Side-chain recognition between a minibinder and a bacterial HEPN domain-containing protein

The target was a bacterial HEPN domain-containing protein, with the sequence: MIPLVELDKIARARLEDAETLFAAGRFDGATYVCGYAVEVALKARICRTLNWPEFPSTGVEFQAYRSFQTHELDVLLRLSGQEPRVKENHFTLWNAVANWKAESRYNVIGTAQPGNSGAMIQATEALLAVL

The starting design was a 92-residue minibinder: KKLKRKVDKLGATEFKIEDDDDDDDDEKFVKVFKIENGVLVIYHDPSKGEQEFEIYDISDEDELEKLYNKIKKFSGSEDIADEIIDFIKSLQ

All structures were computed, and every statement about binding is a prediction from a modelled interface rather than a measurement.

The first mutant carried E52I, at a binder strand position where glutamate only grazed the target's S67. Predicted affinity decreased, and the starting design remained the parent sequence. The mutant could not be placed reliably on the target, and so faint an original contact did not explain the loss.

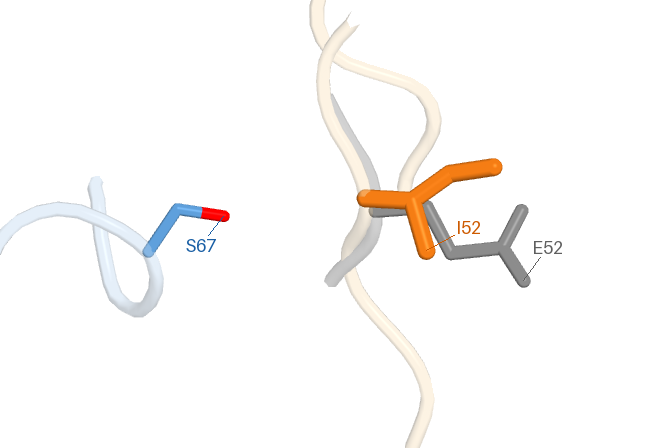
Binder replacement E52I near S67, with the old side chain in gray, the new one in orange and target residues in blue. The close-ups each come from a single predicted structure, whose polar contacts are dashed; the description keeps to bonds found in a majority of the models.

F33R and F53V together replaced two phenylalanines on the binder's strands. F33 had rested against the target's L50, W52 and Y65, and F53 against its S67, V75, R78 and L79. The modelled interface deteriorated sharply, leaving no dependable binding geometry. A charge in one largely hydrophobic patch and a smaller side chain in the other could each have been responsible.

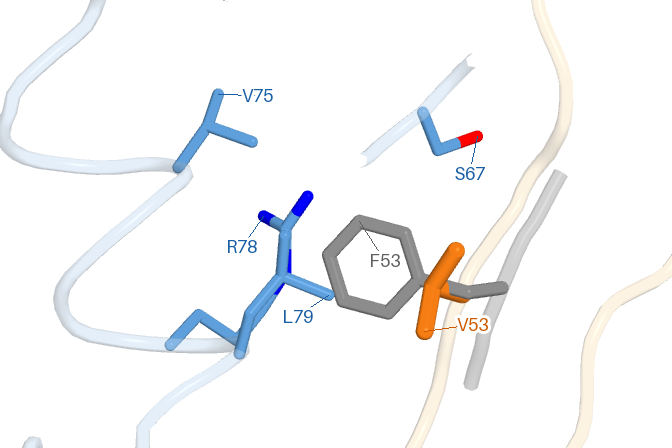
Binder replacement F53V with target residues S67, V75, R78 and L79.

The next mutant combined F53Y with L40V, at a binder leucine that lay against the target's L50 and L79. The predicted effect was strongly negative, and the complex was poorly defined. Valine may have fallen short of the target leucines, or the tyrosine hydroxyl may have been hard to accommodate.

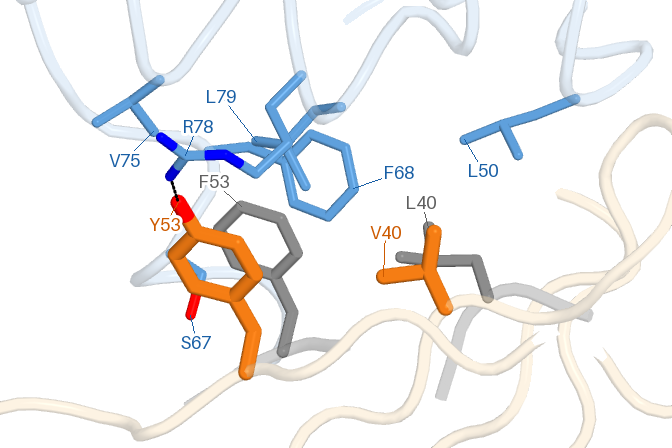
Binder replacements F53Y and L40V with target residues including L50, V75, R78 and L79.

L10I, K31L and F53E were introduced together. In the binder, loop residue L10 had touched the target's M1, W52 and Y65, while K31 had both leaned on and hydrogen-bonded to Y65. Predicted affinity fell steeply, and no trustworthy complex emerged. A carboxylate beside the target's V75 and L79 was a plausible liability, although the other replacements could have contributed.

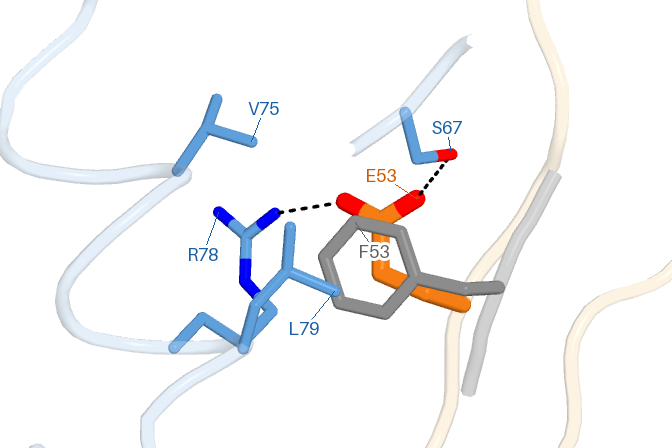
Binder replacement F53E with target residues S67, V75, R78 and L79.

Another mutant carried D8V, L10M and I55Q. The binder's D8 had formed a hydrogen bond to the target's Y65, L10 had met the same ring, and I55 had brushed R78. The combination was expected to hurt considerably, and its placement was uncertain. Valine could not keep the aspartate's side-chain hydrogen bond, which offered one possible reason.

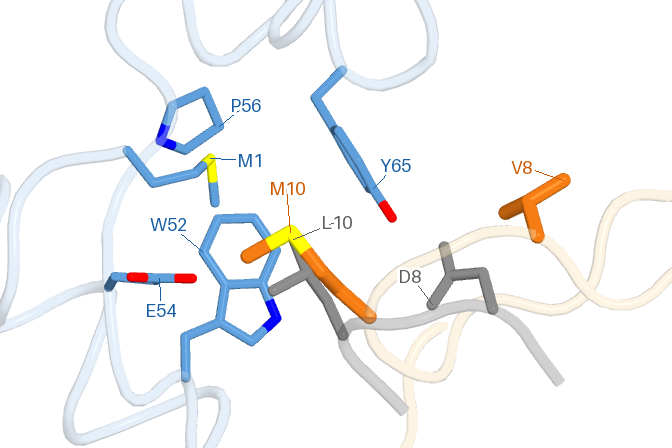
Binder replacements L10M and D8V with target residues including M1, W52 and Y65.

E52R reversed the charge of the binder glutamate at the edge of the target's S67. Predicted affinity decreased, again without a reliable arrangement of the chains. Since isoleucine and arginine both fared worse, the negative charge may have mattered in a way the direct contacts did not reveal.

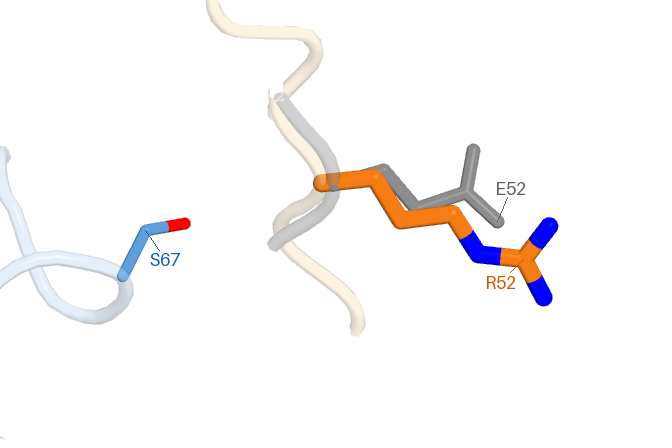
Binder replacement E52R beside target residue S67.

F53L alone exchanged the binder ring lying on the target's S67, V75, R78 and L79 for an aliphatic side chain. The modelled interface deteriorated markedly, and the binding mode became uncertain. Hydrophobicity was evidently not enough, and this helical surface probably called for the reach and flat face of phenylalanine.

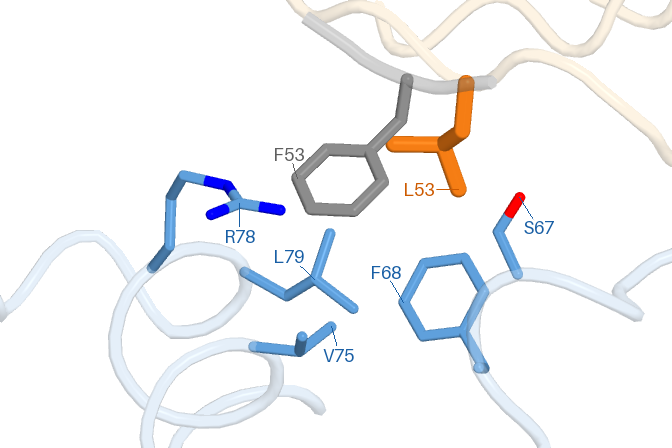
Binder replacement F53L with target residues S67, F68, V75, R78 and L79.

L40K placed lysine where the binder's leucine had met the target's L50 and L79. The predicted effect was heavily negative, with no credible docking arrangement. Burying a charged amine between leucines costs hydration and offers no partner in return, which likely accounted for the result.

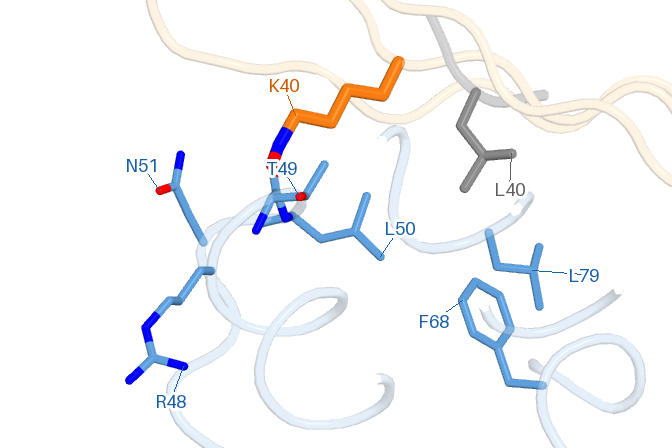
Binder replacement L40K with target residues including L50, F68 and L79.

L10V and F53Y were then combined with I35F, at a binder loop residue that had contacted the target's T49. Predicted affinity dropped greatly, and the model settled on no clear complex. Both mutants containing Y53 had now fared badly, but neither tested it alone.

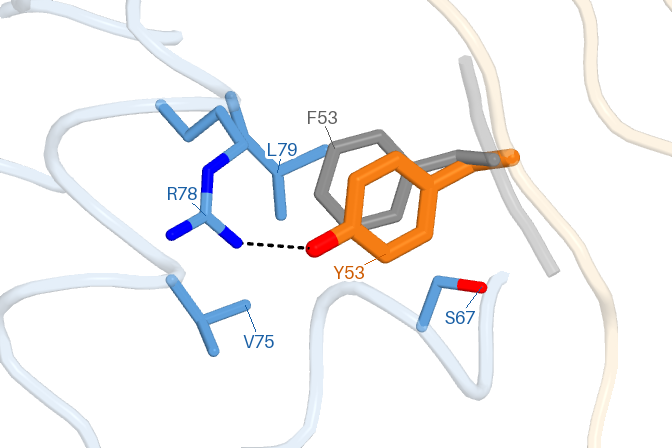
Binder replacement F53Y with target residues S67, V75, R78 and L79.

L10F enlarged the binder loop residue that touched the target's M1, W52 and Y65. The modelled interface improved greatly, and this mutant became the parent sequence. F10 kept those contacts, reached the target's P56 and made a backbone hydrogen bond with W52, although the binder's K31 lost its hydrogen bond to Y65. Aromatic rings pack well against proline and other rings, so phenylalanine probably filled this site more completely.

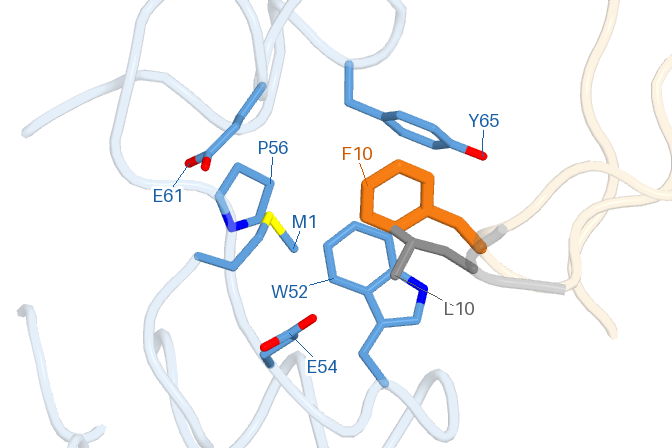
Binder replacement L10F with target residues including M1, W52, P56 and Y65.

F29Y, K31N and I42L were made on this background. The binder's F29 had touched the target's A64, K31 had lain against Y65, and I42 against both Y65 and F68. Predicted affinity increased, and all three passed into the parent sequence. N31 packed against Y65 and restored a hydrogen bond to it, L42 retained only Y65, and Y29 had no persistent partner. Elsewhere, the binder's D8 gained packing with Y65, F53 gained a backbone hydrogen bond with R78, and F10 lost M1. The short amide may have suited the tyrosine better than flexible lysine, but no replacement could be credited individually.

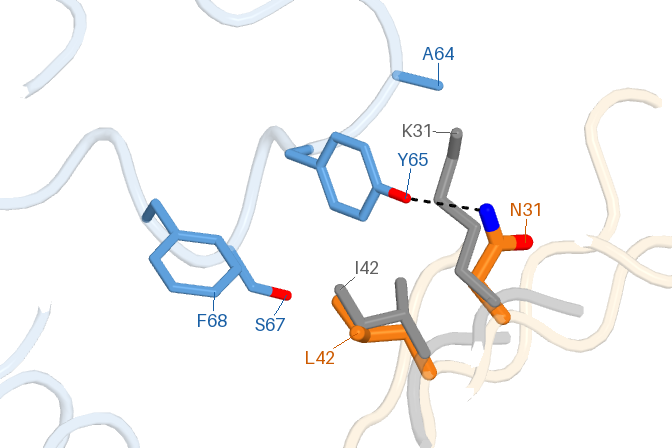
Binder replacements I42L and K31N with target residues A64, Y65, S67 and F68.

G49D and I55V altered two peripheral binder positions. G49 had no lasting target contact in this parent sequence, and I55 only skimmed the target's R78 and G81. The predicted effect was positive, and both replacements were carried forward. D49 likewise found no stable partner and V55 merely grazed R78, so the contacts did not explain the gain.

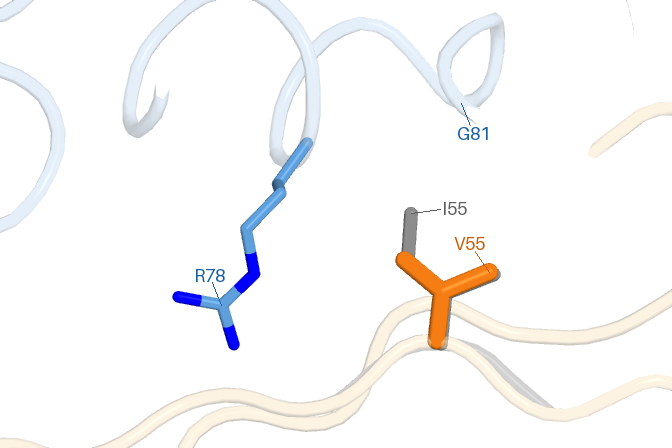
Binder replacement I55V near target residues R78 and G81.

N31E, L40N and F53V changed the binder residues that met, respectively, the target's Y65, its L50 and L79, and the patch around V75 and R78. They were expected to hurt severely, and no convincing complex was obtained. Two hydrophobic contacts had been made polar or smaller at once, a likely cause, though the new charge at position 31 could not be excluded.

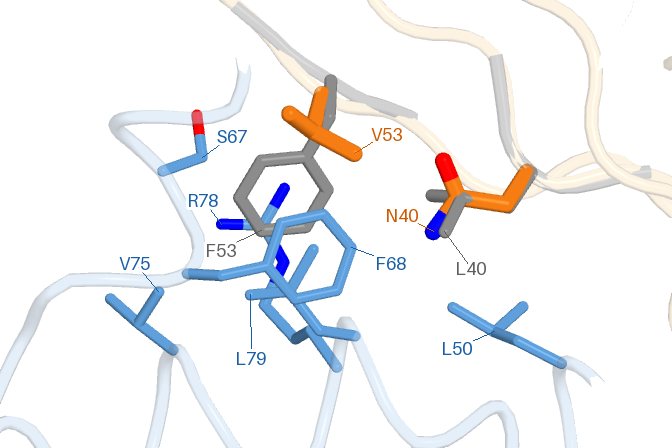
Binder replacements F53V and L40N, laid onto the parent sequence's pose, with target residues including L50, V75, R78 and L79.

F33L replaced the binder ring that spanned the target's L50, W52 and Y65. Predicted affinity decreased substantially. L33 touched only L50, and the binder's F10 lost a contact it had acquired with Q63, while Q51 gained a backbone hydrogen bond with the target's S67. Leucine was apparently too small to bridge the patch and engage its two aromatic residues.

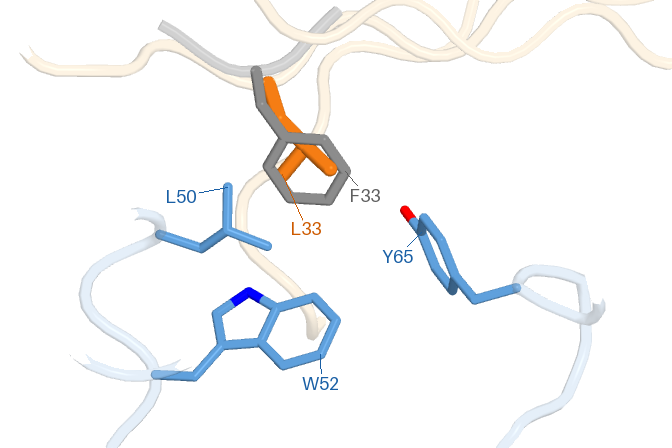
Binder replacement F33L with target residues L50, W52 and Y65.

E36Q, L42W and H44L formed the next mutant. The binder's E36 had no regular target partner, L42 sat against the target's Y65, and H44 lightly touched A64. The modelled interface deteriorated badly, and the binder's position was unresolved. Tryptophan may have crowded a site that accepted isoleucine and leucine, but its effect was not isolated.

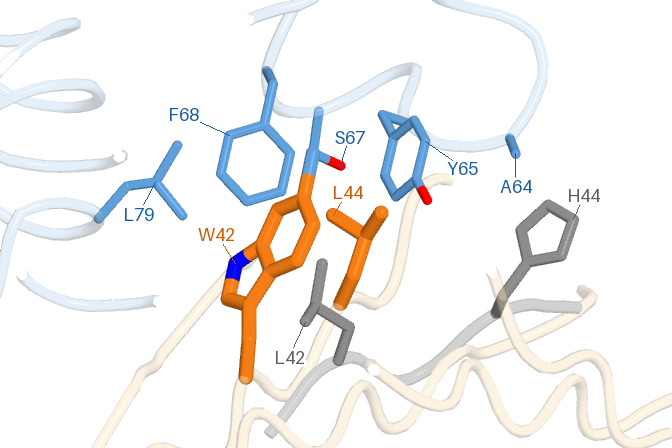
Binder replacements L42W and H44L with target residues including A64, Y65 and F68.

F10L restored the binder's original leucine where phenylalanine now contacted the target's W52, P56, Q63 and Y65. The predicted effect was strongly negative. L10 kept W52, including the backbone hydrogen bond, and Y65, but lost P56 and Q63. The binder's N31 also lost both interactions with Y65 and D8 lost its packing there, although L42 gained the target's F68. The ring therefore seemed to matter for its reach and for holding neighbouring residues in place, more than for the backbone bond.

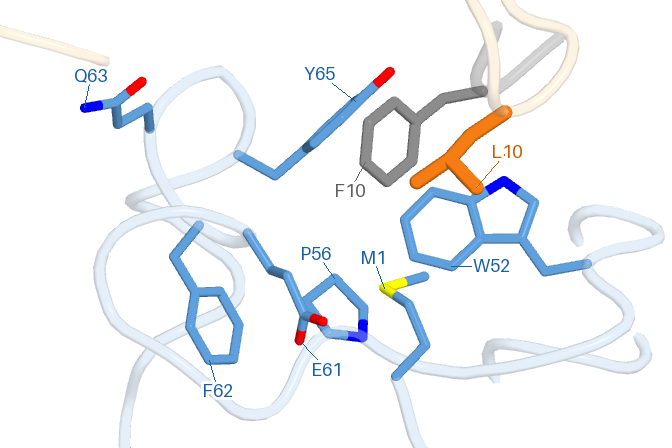
Binder replacement F10L with target residues including W52, P56, Q63 and Y65.

N31F and F53V moved an aromatic ring from one binder strand to another. N31 had hydrogen-bonded to the target's Y65, and F53 had covered S67, V75, R78 and L79. Predicted affinity declined sharply. F31 packed against A64 and Y65 without the hydrogen bond, and V53 retained only L79. The binder's L40 also lost the target's L50, while Q51 gained R66. The added packing apparently could not offset these losses.

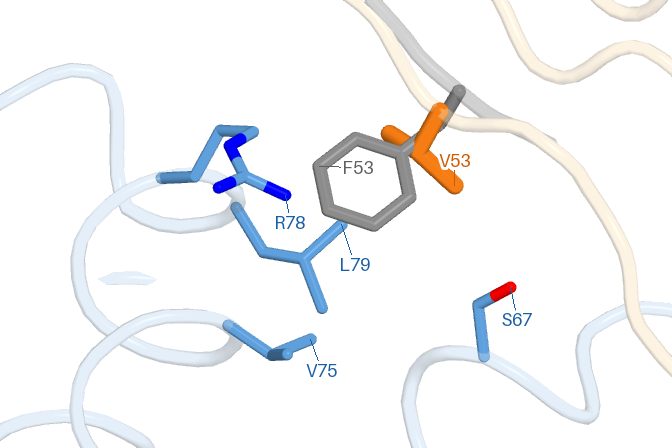
Binder replacement F53V with target residues S67, V75, R78 and L79.

F10Y and F33A altered the two binder rings that shared the target's W52 and Y65. The pair was expected to hurt greatly and gave no reliable complex. Since even leucine had been a poor substitute at position 33, alanine could have sufficed to explain this, leaving the effect of Y10 unknown.

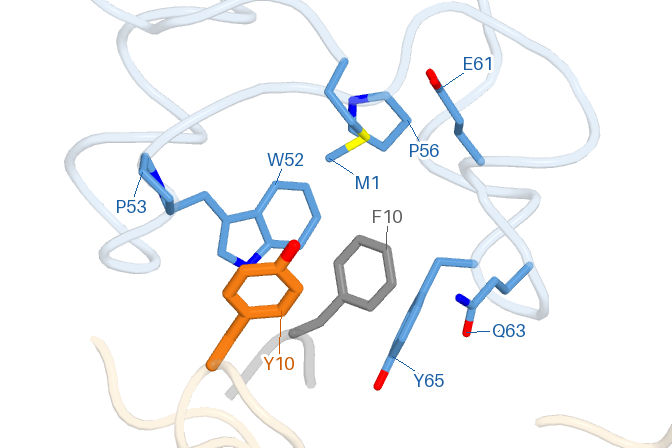
Binder replacement F10Y, laid onto the parent sequence's pose, with target residues including W52, P56, Q63 and Y65.

The best design overall carried L10F, F29Y, K31N, I42L, G49D and I55V. Its interface was confidently modelled, and its predicted affinity was far above that of the starting design. Its sequence was: KKLKRKVDKFGATEFKIEDDDDDDDDEKYVNVFKIENGVLVLYHDPSKDEQEFEVYDISDEDELEKLYNKIKKFSGSEDIADEIIDFIKSLQ

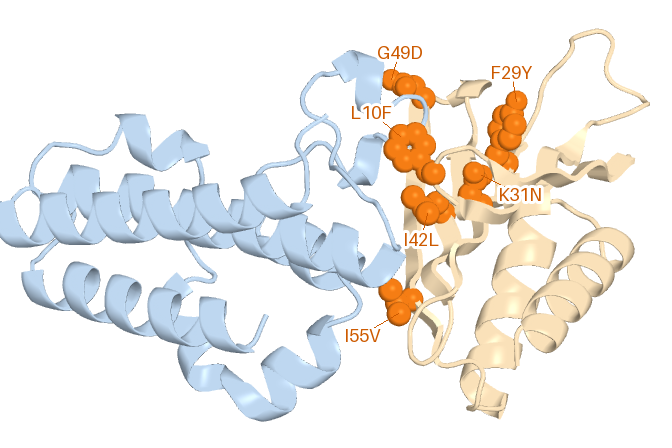
The final complex, with the target in pale blue, the binder in pale orange and side chains that differ from the start as orange spheres.

The predictions favored three binder phenylalanines: F10 against the target's W52, P56, Q63 and Y65, F33 across L50, W52 and Y65, and F53 over S67, V75, R78 and L79. Leucine was a much poorer substitute at each. They also favored hydrophobic L40 against the target's L50 and L79. Around the target's Y65, the preferred design placed the short hydrogen-bonding residues D8 and N31 and the aliphatic L42, though these were never tested singly. The binder's I35 touched T49, and its Q51, never varied, hydrogen-bonded to S67 and to the target backbone at A64, R66 and S67. The changes to avoid, on these predictions, were shrinking any of the three rings, putting charge into the hydrophobic patches, and exchanging the binder's E52 for isoleucine or arginine.